# Mutational series of a nanobody against a RelE/ParE family toxin

The target was a type II toxin-antitoxin system RelE/ParE family toxin from Cytophagales.

Target sequence: MGEGKLYKIVIARPATIRYQEHVLSYLYDNFTFERASRIDENIIKTASTLSSKPARGRREKYLLGAEEDFRFILHKETRYFEIKIIYYIKEKESTVYVTDFFPTRMDPQRIIDNQ

Starting nanobody, numbered sequentially along the chain: EVQLVESGGGVVQPGGSLRLSCAASGFTFSKYIMYWYRQAAGIERELIASIGTGGSTDYVDSVKGRFTISRDNSENTMYLQMNSLRAEDTGLYYCASTSLELYDDYGIIVIYWGQGTLVTVSS

This is the structural model for those sequences.
């Protein structure tokens, strides 16, 4: 029987900085205000799904040596705009910690630097 | 105090229709993303539909074309119109809402859940 454990979602500081300085900046530089706002909302909708079944995310290969077990899910807005939502799970706290909103077109070394 | 209260569940024959409602109180409804989840026996709760603050909608493939999510911000109510119901649609249907709260040092995605309304599709 699957009882459907639910998790709290905390956005860690590196993720909030990445989001504000790269993701939001890109959205409002490249889309109308209305469309940028919708995409912003869509990314938050995808992150919110981590409240259930967060172990479904794939392991983040650039962080395999890290202390925490980093995973990701993808938010695909267009074929040219895709975000890795990088996180780890603290099971004893029933909490998912999101540590990055990483645009997949950026240099993946920046994943390592952000942690 | 936030409350989400589902209603409209019941027993229906295959091919039938139901309309679920989710009445919200205790928050500014128009500023929140709203969701329908369902949970069948022995299965974890799954997202089936969502509706953004501007009315944009998304559905999982299994309900697309049969279910319609909508919201009425003046009534603080979200709806799920379910048509062409199948036995596999049987389950407990939950409404949920989320907002993102950002602070200098971190953010929190706040999620509120209703208690659920039961839908049974059986002959």
């Amino acid at each position: 029987m699957g009882e459907g454990k639910l998790y709290k979602i905390v956005i860690a500081r590196p993720a909030t900085i990445r989001y504000q300085e790269h993701v939001l900046s890109y959205l409002y530089d490249n889309f109308t205000f209305e469309r940028a706002s919708r995409i912003d909302e869509n990314i938050i909708k995808t992150a919110s799904t981590l409240s259930s079944k967060p172990a479904r995310g794939r392991r983040e290969k650039y962080l395999l040596g890290a202390e925490e077990d980093f995973r990701f899910i993808l938010h695909k807005e267009t074929r040219y705009f895709e975000i890795k939502i990088i996180y780890y799970i603290k099971e004893k706290e029933s909490t998912v910690y999101v540590t990055d909103f990483f645009p997949t077109r950026m240099d993946p070394q920046r994943i390592i630097d952000n942690q | 105090e936030v409350q989400l209260v589902e209603s409209g569940g019941g027993v229906v024959q295959p091919g039938g229709s139901l309309r679920l409602s989710c009445a919200a109180s205790g928050f500014t409804f128009s500023k929140y993303i709203m969701y329908w989840y369902r949970q069948a026996a022995g299965i974890e709760r799954e997202l089936i539909a969502s509706i953004g603050t501007g009315g944009s909608t998304d559905y999982v493939d299994s309900v697309k074309g049969r279910f319609t999510i909508s919201r009425d911000n003046s009534e603080n109510t979200m709806y799920l119109q379910m048509n062409s119901l199948r036995a596999e649609d049987t389950g407990l249907y939950y409404c949920a809402s989320t907002s993102l709260e950002l602070y200098d040092d971190y953010g929190i995605i706040v999620i509120y859940w209703g208690q659920g309304t039961l839908v049974t599709v059986s002959s």

Every structure and binding outcome described here was predicted by computation rather than measured.

(1) The first candidate carried p.Tyr106His and p.Gly107Ala in the binder's CDR3. Tyr106 had grazed target Val10, Ile11, Arg13 and Thr16, while Gly107 had formed a backbone-to-backbone hydrogen bond with Ile11. The candidate was predicted to bind far better and became the working design. His106 packed against target Val10, Ala107 kept the bond and added packing on Ile11, and binder Arg45 gained a backbone hydrogen bond to target Ser52. Closer packing along this hydrophobic strand probably helped, although neither mutation was isolated.

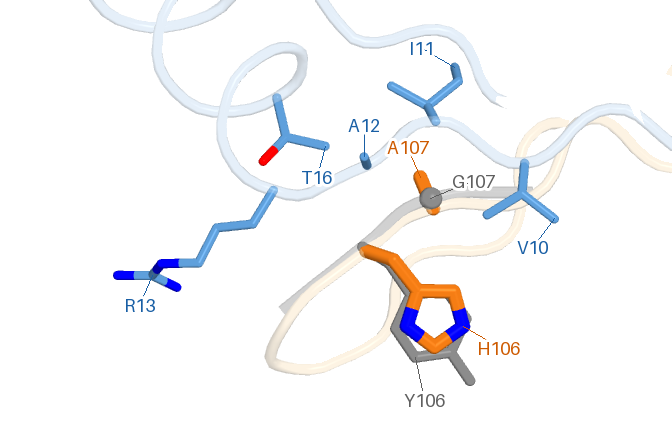
Mutations p.Tyr106His and p.Gly107Ala, with old side chains gray, new ones orange, and target Val10, Ile11, Arg13 and Thr16 blue. The close-ups each come from a single predicted structure, whose polar contacts are dashed; only those that persist from model to model count as bonds in the text.

(2) In CDR2, p.Thr53Lys was paired with p.Gly54Arg. Thr53 had packed against target Glu41 and hydrogen-bonded to it through both backbone and side chain; Gly54 had no stable contact. Predicted affinity was lower than for the working design. Lys53 lost the side-chain bond and Arg54 found no partner, although binder Gln39 gained packing on target Glu3. Positive charge near the glutamate apparently could not replace a well-placed hydroxyl.

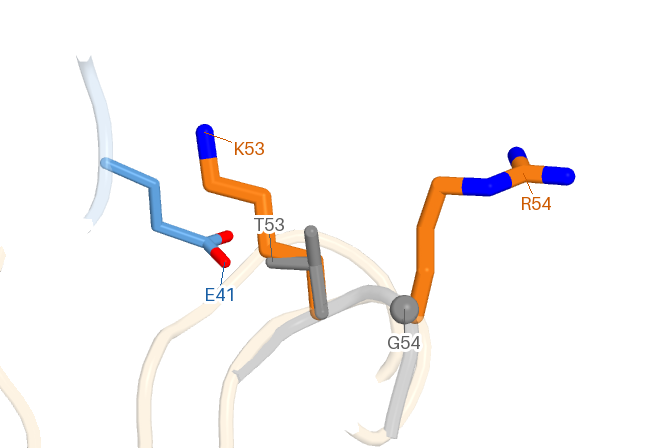
Mutations p.Thr53Lys and p.Gly54Arg beside target Glu41.

(3) Mutations p.Thr53Ser and p.Asp58Gly changed both the threonine bound to target Glu41 and the aspartate that had formed a salt bridge with target Lys45. This candidate was expected to be a much weaker binder. It could not be placed reliably on the target, so its contacts were unknown, but removal of the charge pair was a plausible contributor.

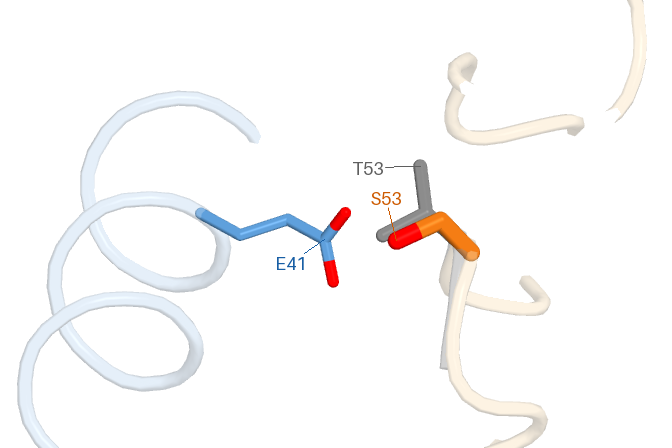
Mutation p.Thr53Ser near target Glu41, with the candidate overlaid on the earlier pose.

(4) This candidate combined p.Ser56Arg and p.Ile111Val. Ser56 had lightly contacted target Arg38, Glu41 and Lys45, and Ile111 had skimmed target Ile9, Ser48 and Ser51. The pair was expected to reduce affinity. Arg56 packed against target Arg38, Val111 met target Ser51, and binder Asp105 lost its backbone hydrogen bond with target Arg13. The new arginine lay near the positive charges of Arg38 and Lys45, suggesting repulsion.

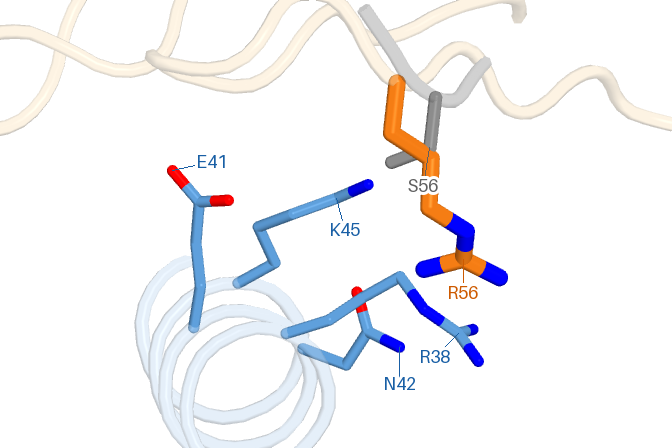
Mutation p.Ser56Arg among target Arg38, Glu41, Asn42 and Lys45.

(5) Mutation p.His106Gly replaced the histidine resting against target Val10. The candidate came out behind in the prediction. Gly106 made only glancing contacts with target Ile11, Ala12, Arg13 and Thr16. Lost packing and a more flexible loop were both possible causes.

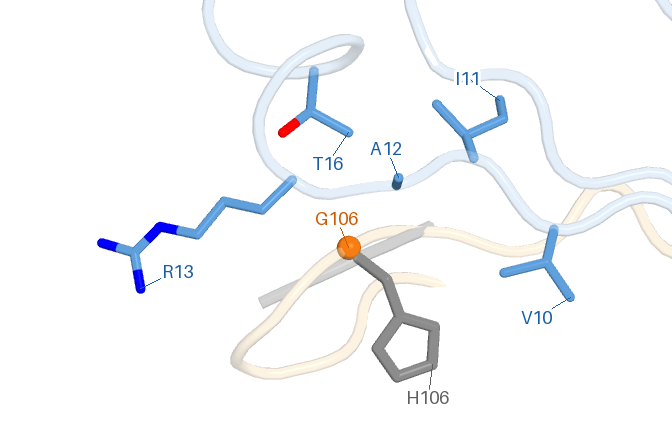
Mutation p.His106Gly with target Val10 through Arg13 and Thr16.

(6) The same histidine on target Val10 was changed by p.His106Pro. Predicted affinity was far lower. Pro106 still packed there, and binder Ser56, Leu100 and Ile111 gained packing on target Arg38, Ile44 and Ser48, respectively. However, binder Asp105 lost its backbone bond with target Arg13, and binder Ile109 no longer packed on Ser48. These exchanges did not readily explain so large a drop; proline's ring may have strained the loop.

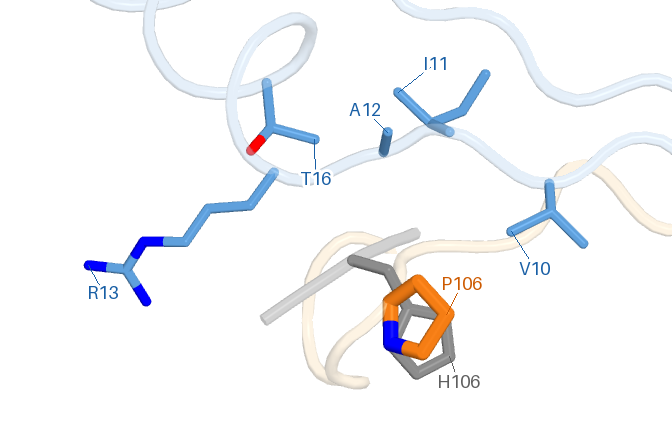
Mutation p.His106Pro with target Val10 through Arg13 and Thr16.

(7) Mutations p.Gly52Ser, p.His106Gly and p.Ile109Leu were introduced together. Gly52 had grazed target Glu41, and His106 had covered target Val10. Ile109 had paired its backbone with target Ile9 while nestling among Ile9, Ile11, Ala47 and Ser48. The candidate was predicted to bind much worse, and no dependable complex emerged. Glycine at position 106 had already been unfavorable alone, and leucine's different branching may have fitted poorly between the target's strand and helix.

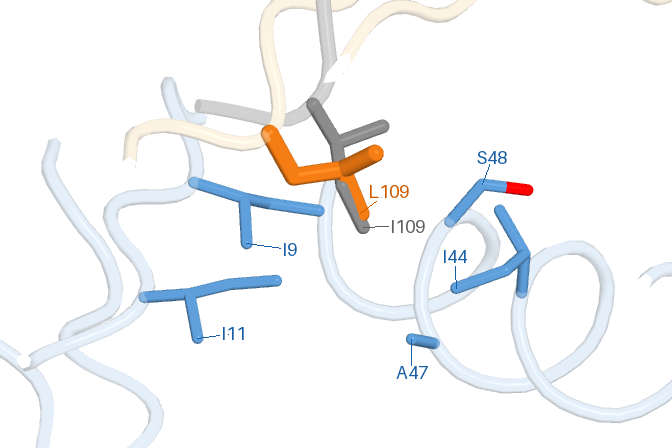
Mutation p.Ile109Leu among target Ile9, Ile11, Ile44, Ala47 and Ser48.

(8) In CDR3, p.Thr98Ser altered a residue in marginal contact with target Ser48. It was expected to enhance affinity and entered the working design. Ser98 remained marginal, while binder Ile111 gained packing on target Ser48 and binder Asp105 lost its backbone bond with target Arg13. Removing a methyl group may have let neighboring residues settle closer, and the Asp105 bond appeared dispensable.

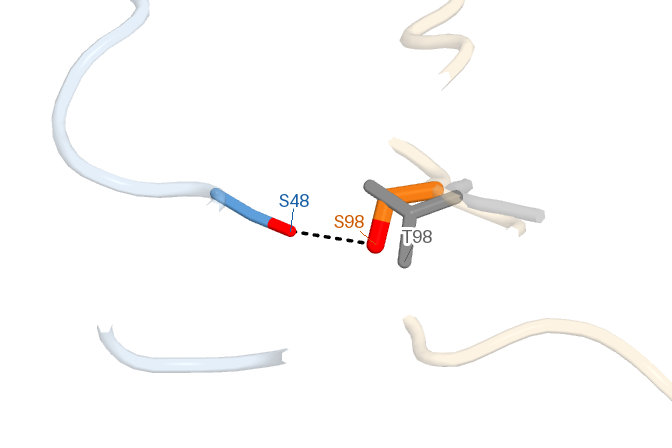
Mutation p.Thr98Ser beside target Ser48.

(9) This candidate carried p.Asp58Gln and p.Ile108Trp. Asp58 had supplied the salt bridge to target Lys45, and Ile108 had brushed target Ile9 and Val10. It came out far behind in the prediction, with its placement on the target uncertain. Neutral glutamine cannot form a salt bridge, and tryptophan may have crowded the strand; either could have been responsible.

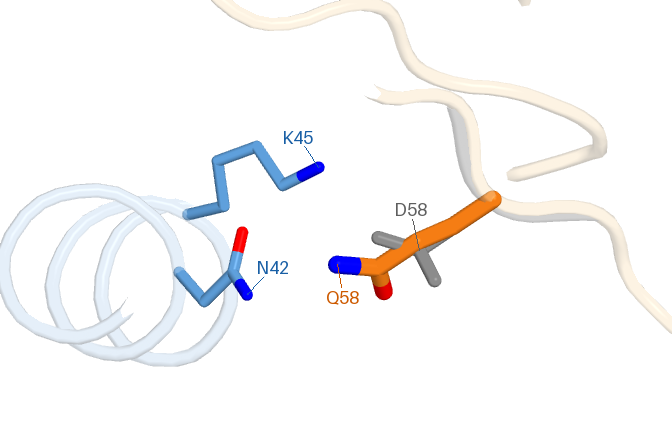
Mutation p.Asp58Gln near target Asn42 and Lys45, with the candidate overlaid on the earlier pose.

(10) CDR3 received p.Ser99Arg, p.Leu102Phe and p.His106Gly. Ser99 and Leu102 had lacked stable contacts, and His106 by now only skimmed target Val10, Ile11 and Thr16. The candidate was expected to be a stronger binder, and all three mutations were carried forward. Phe102 packed against target Thr16 and Gln20, whereas Arg99 found no lasting partner and Gly106 grazed target Ile11 and Thr16. Binder Leu100 and Ile111 gained packing on target Ile44 and Ile9, respectively. The aromatic ring's reach onto the helix may have outweighed any cost of glycine, although its effect was not isolated.

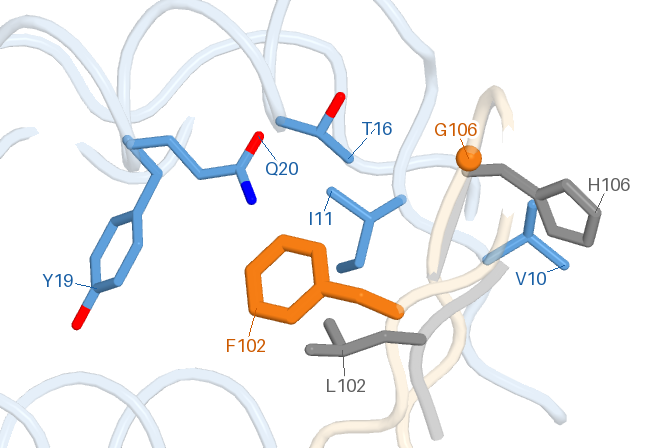
Mutations p.Leu102Phe and p.His106Gly with target Val10, Ile11, Thr16, Tyr19 and Gln20.

(11) Mutations p.Gly52Ser, p.Thr53Ser and p.Ala107Gly came next. Gly52 had lightly touched target Glu41 and Lys45, while Thr53 and Ala107 had bonded to and packed against target Glu41 and Ile11, respectively. Predicted affinity was lower. Ser52 stayed peripheral, and Ser53 and Gly107 kept their hydrogen bonds but lost their packing. Binder Leu100 gained contact with target Ile11, apparently too little to offset the missing methyl groups.

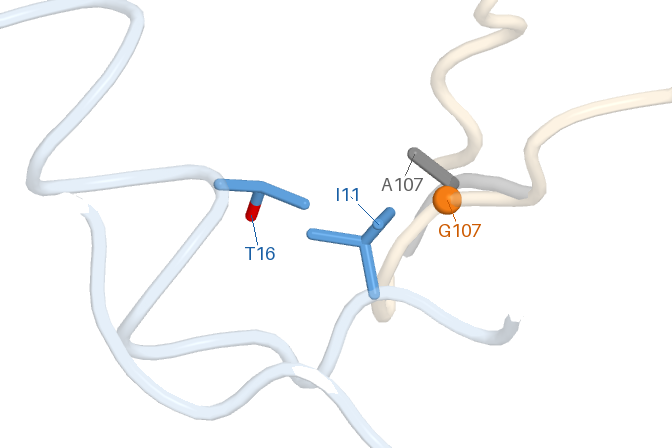
Mutation p.Ala107Gly beside target Ile11 and Thr16.

(12) Mutation p.Ala107Leu enlarged the residue that had paired with and packed against target Ile11. The candidate was predicted to bind worse. Leu107 kept both interactions and reached target Thr16, but binder Phe102 lost its packing on Thr16 and Gln20, as did binder Ser56 on target Arg38. Leucine probably competed with the phenylalanine for space.

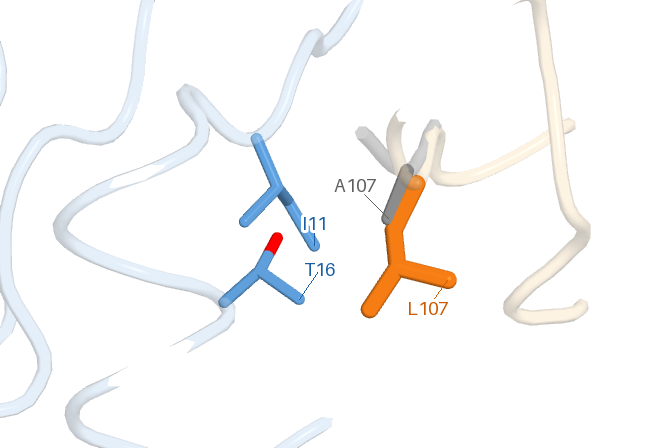
Mutation p.Ala107Leu beside target Ile11 and Thr16.

(13) This candidate combined p.Gly54Tyr and p.Ile111Val. Gly54 had grazed target Glu41, and Ile111 had rested on target Ile9. The pair was expected to reduce affinity greatly. The binder shifted, placing Val111 against target Gln20 and leaving Tyr54 without a stable partner. Binder Asp105 gained a salt bridge with target Arg13, but Asp58 lost its bridge to target Lys45 and Ser56 its packing on target Arg38. Disruption of these CDR2 contacts was a likely cost, though either mutation could have caused the shift.

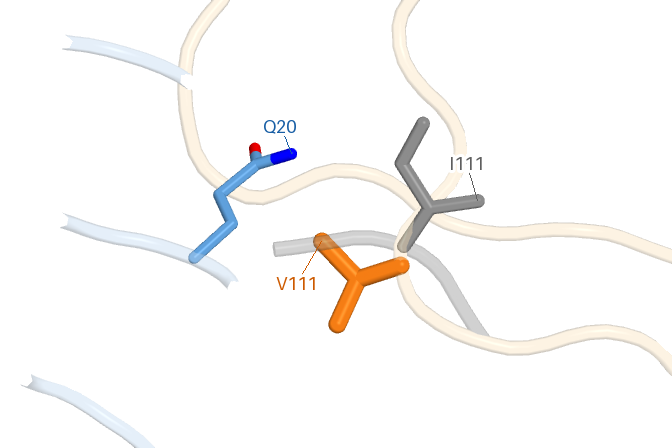
Mutation p.Ile111Val near target Gln20, with the earlier binder overlaid on the new pose.

(14) Mutations p.Phe102Pro, p.Ala107Gly and p.Ile111Leu were made together. Phe102 had covered target Thr16 and Gln20, Ala107 target Ile11, and Ile111 target Ile9. The candidate came out far behind in the prediction. Pro102 made no stable contact, Gly107 kept only its backbone bond, and Leu111 moved to target Ser48 and Ser51. Binder Tyr103 gained packing on target Val10, but Ile109 lost it on target Ile11 and Ala47, and Arg45 on target Leu6. The hydrophobic interface seemed to have loosened broadly.

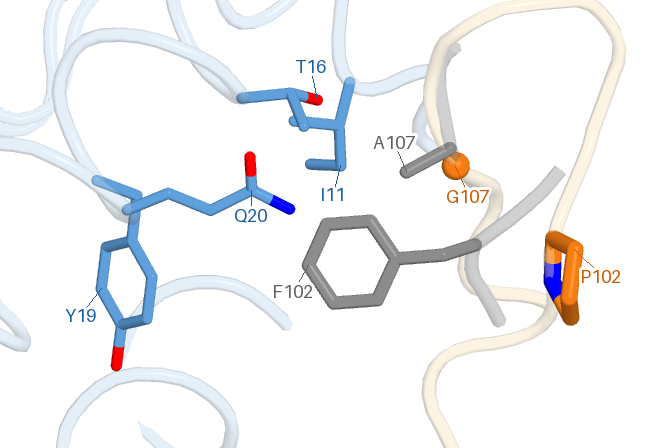
Mutations p.Phe102Pro and p.Ala107Gly with target Ile11, Thr16, Tyr19 and Gln20.

(15) In CDR1, p.Tyr35Ala replaced a tyrosine hydrogen-bonded to target Ser48. Predicted affinity was much lower, and the binding orientation was unresolved. Alanine lacks both the hydroxyl and the ring, so it probably removed the bond and left a cavity.

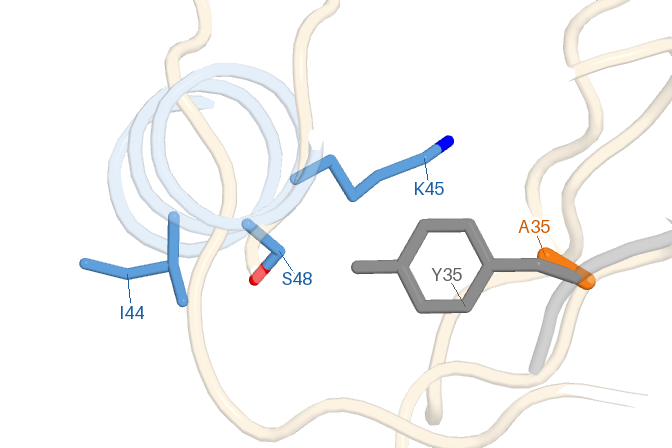
Mutation p.Tyr35Ala near target Ile44, Lys45 and Ser48, with the candidate overlaid on the earlier pose.

(16) In CDR2, p.Ser50Ile replaced a serine hydrogen-bonded to target Lys45. The candidate was expected to be a far weaker binder and could not be positioned with confidence. A bulky nonpolar side chain may have crowded the lysine while depriving it of a polar partner.

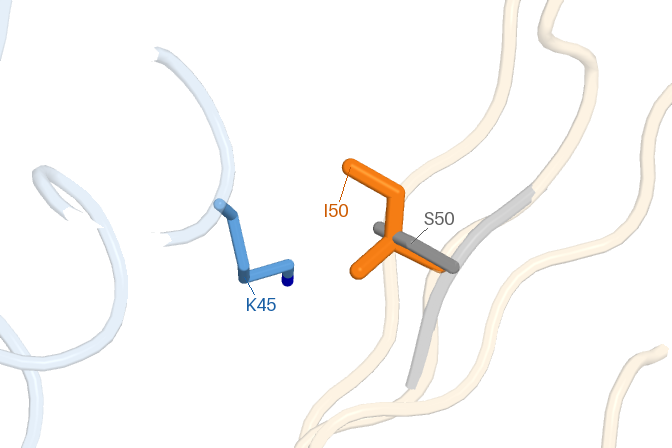
Mutation p.Ser50Ile near target Lys45, with the candidate overlaid on the earlier pose.

(17) Mutation p.Ile111Met changed the isoleucine lying against target Ile9. Predicted affinity was about the same, and the working design was retained. Met111 packed against target Ser48 and Ser51 instead, apparently an even exchange.

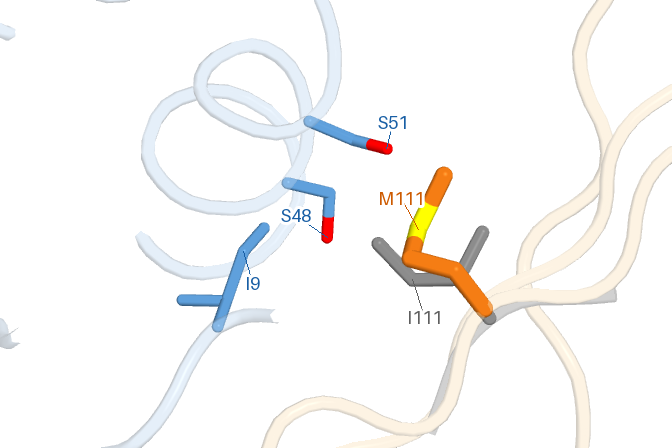
Mutation p.Ile111Met among target Ile9, Ser48 and Ser51.

The best design overall was candidate 10, which differed from the start by p.Thr98Ser, p.Ser99Arg, p.Leu102Phe, p.Tyr106Gly and p.Gly107Ala. It was predicted to bind far better than the starting nanobody, with a confidently modelled interface.

Final sequence: EVQLVESGGGVVQPGGSLRLSCAASGFTFSKYIMYWYRQAAGIERELIASIGTGGSTDYVDSVKGRFTISRDNSENTMYLQMNSLRAEDTGLYYCASSRLEFYDDGAIIVIYWGQGTLVTVSS

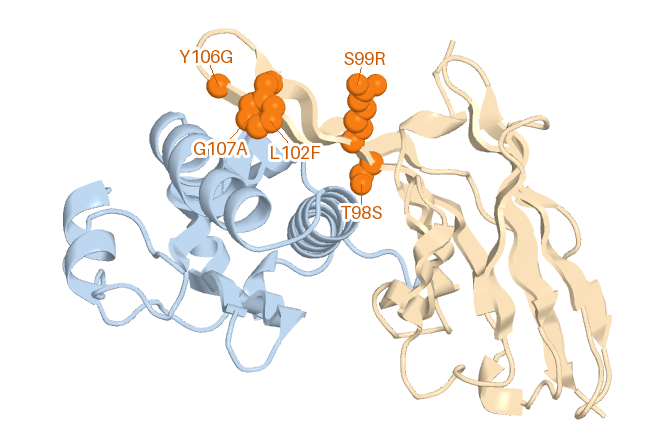
The final complex, with the target pale blue, the binder pale orange, and side chains that differ from the start as orange spheres.

The predictions favored a CDR3 that paired its backbone with target Ile9 and Ile11 and added closely fitted hydrophobic side chains: alanine at binder position 107, isoleucine at 109, and phenylalanine at 102 against target Thr16 and Gln20. Position 111 accepted isoleucine or methionine. Along the target helix bearing Glu41, Lys45 and Ser48, they favored polar binder partners: Thr53 for Glu41, Ser50 and acidic Asp58 for Lys45, and Tyr35 and small Ser98 for Ser48. Support for positions 53, 58, 102 and 109 came only from contacts and combined mutations. The predictions disfavored proline at 106, bulky replacements at 50 or 107, and truncation of Tyr35; less directly, they also argued against positive charge near target Arg38 and Lys45.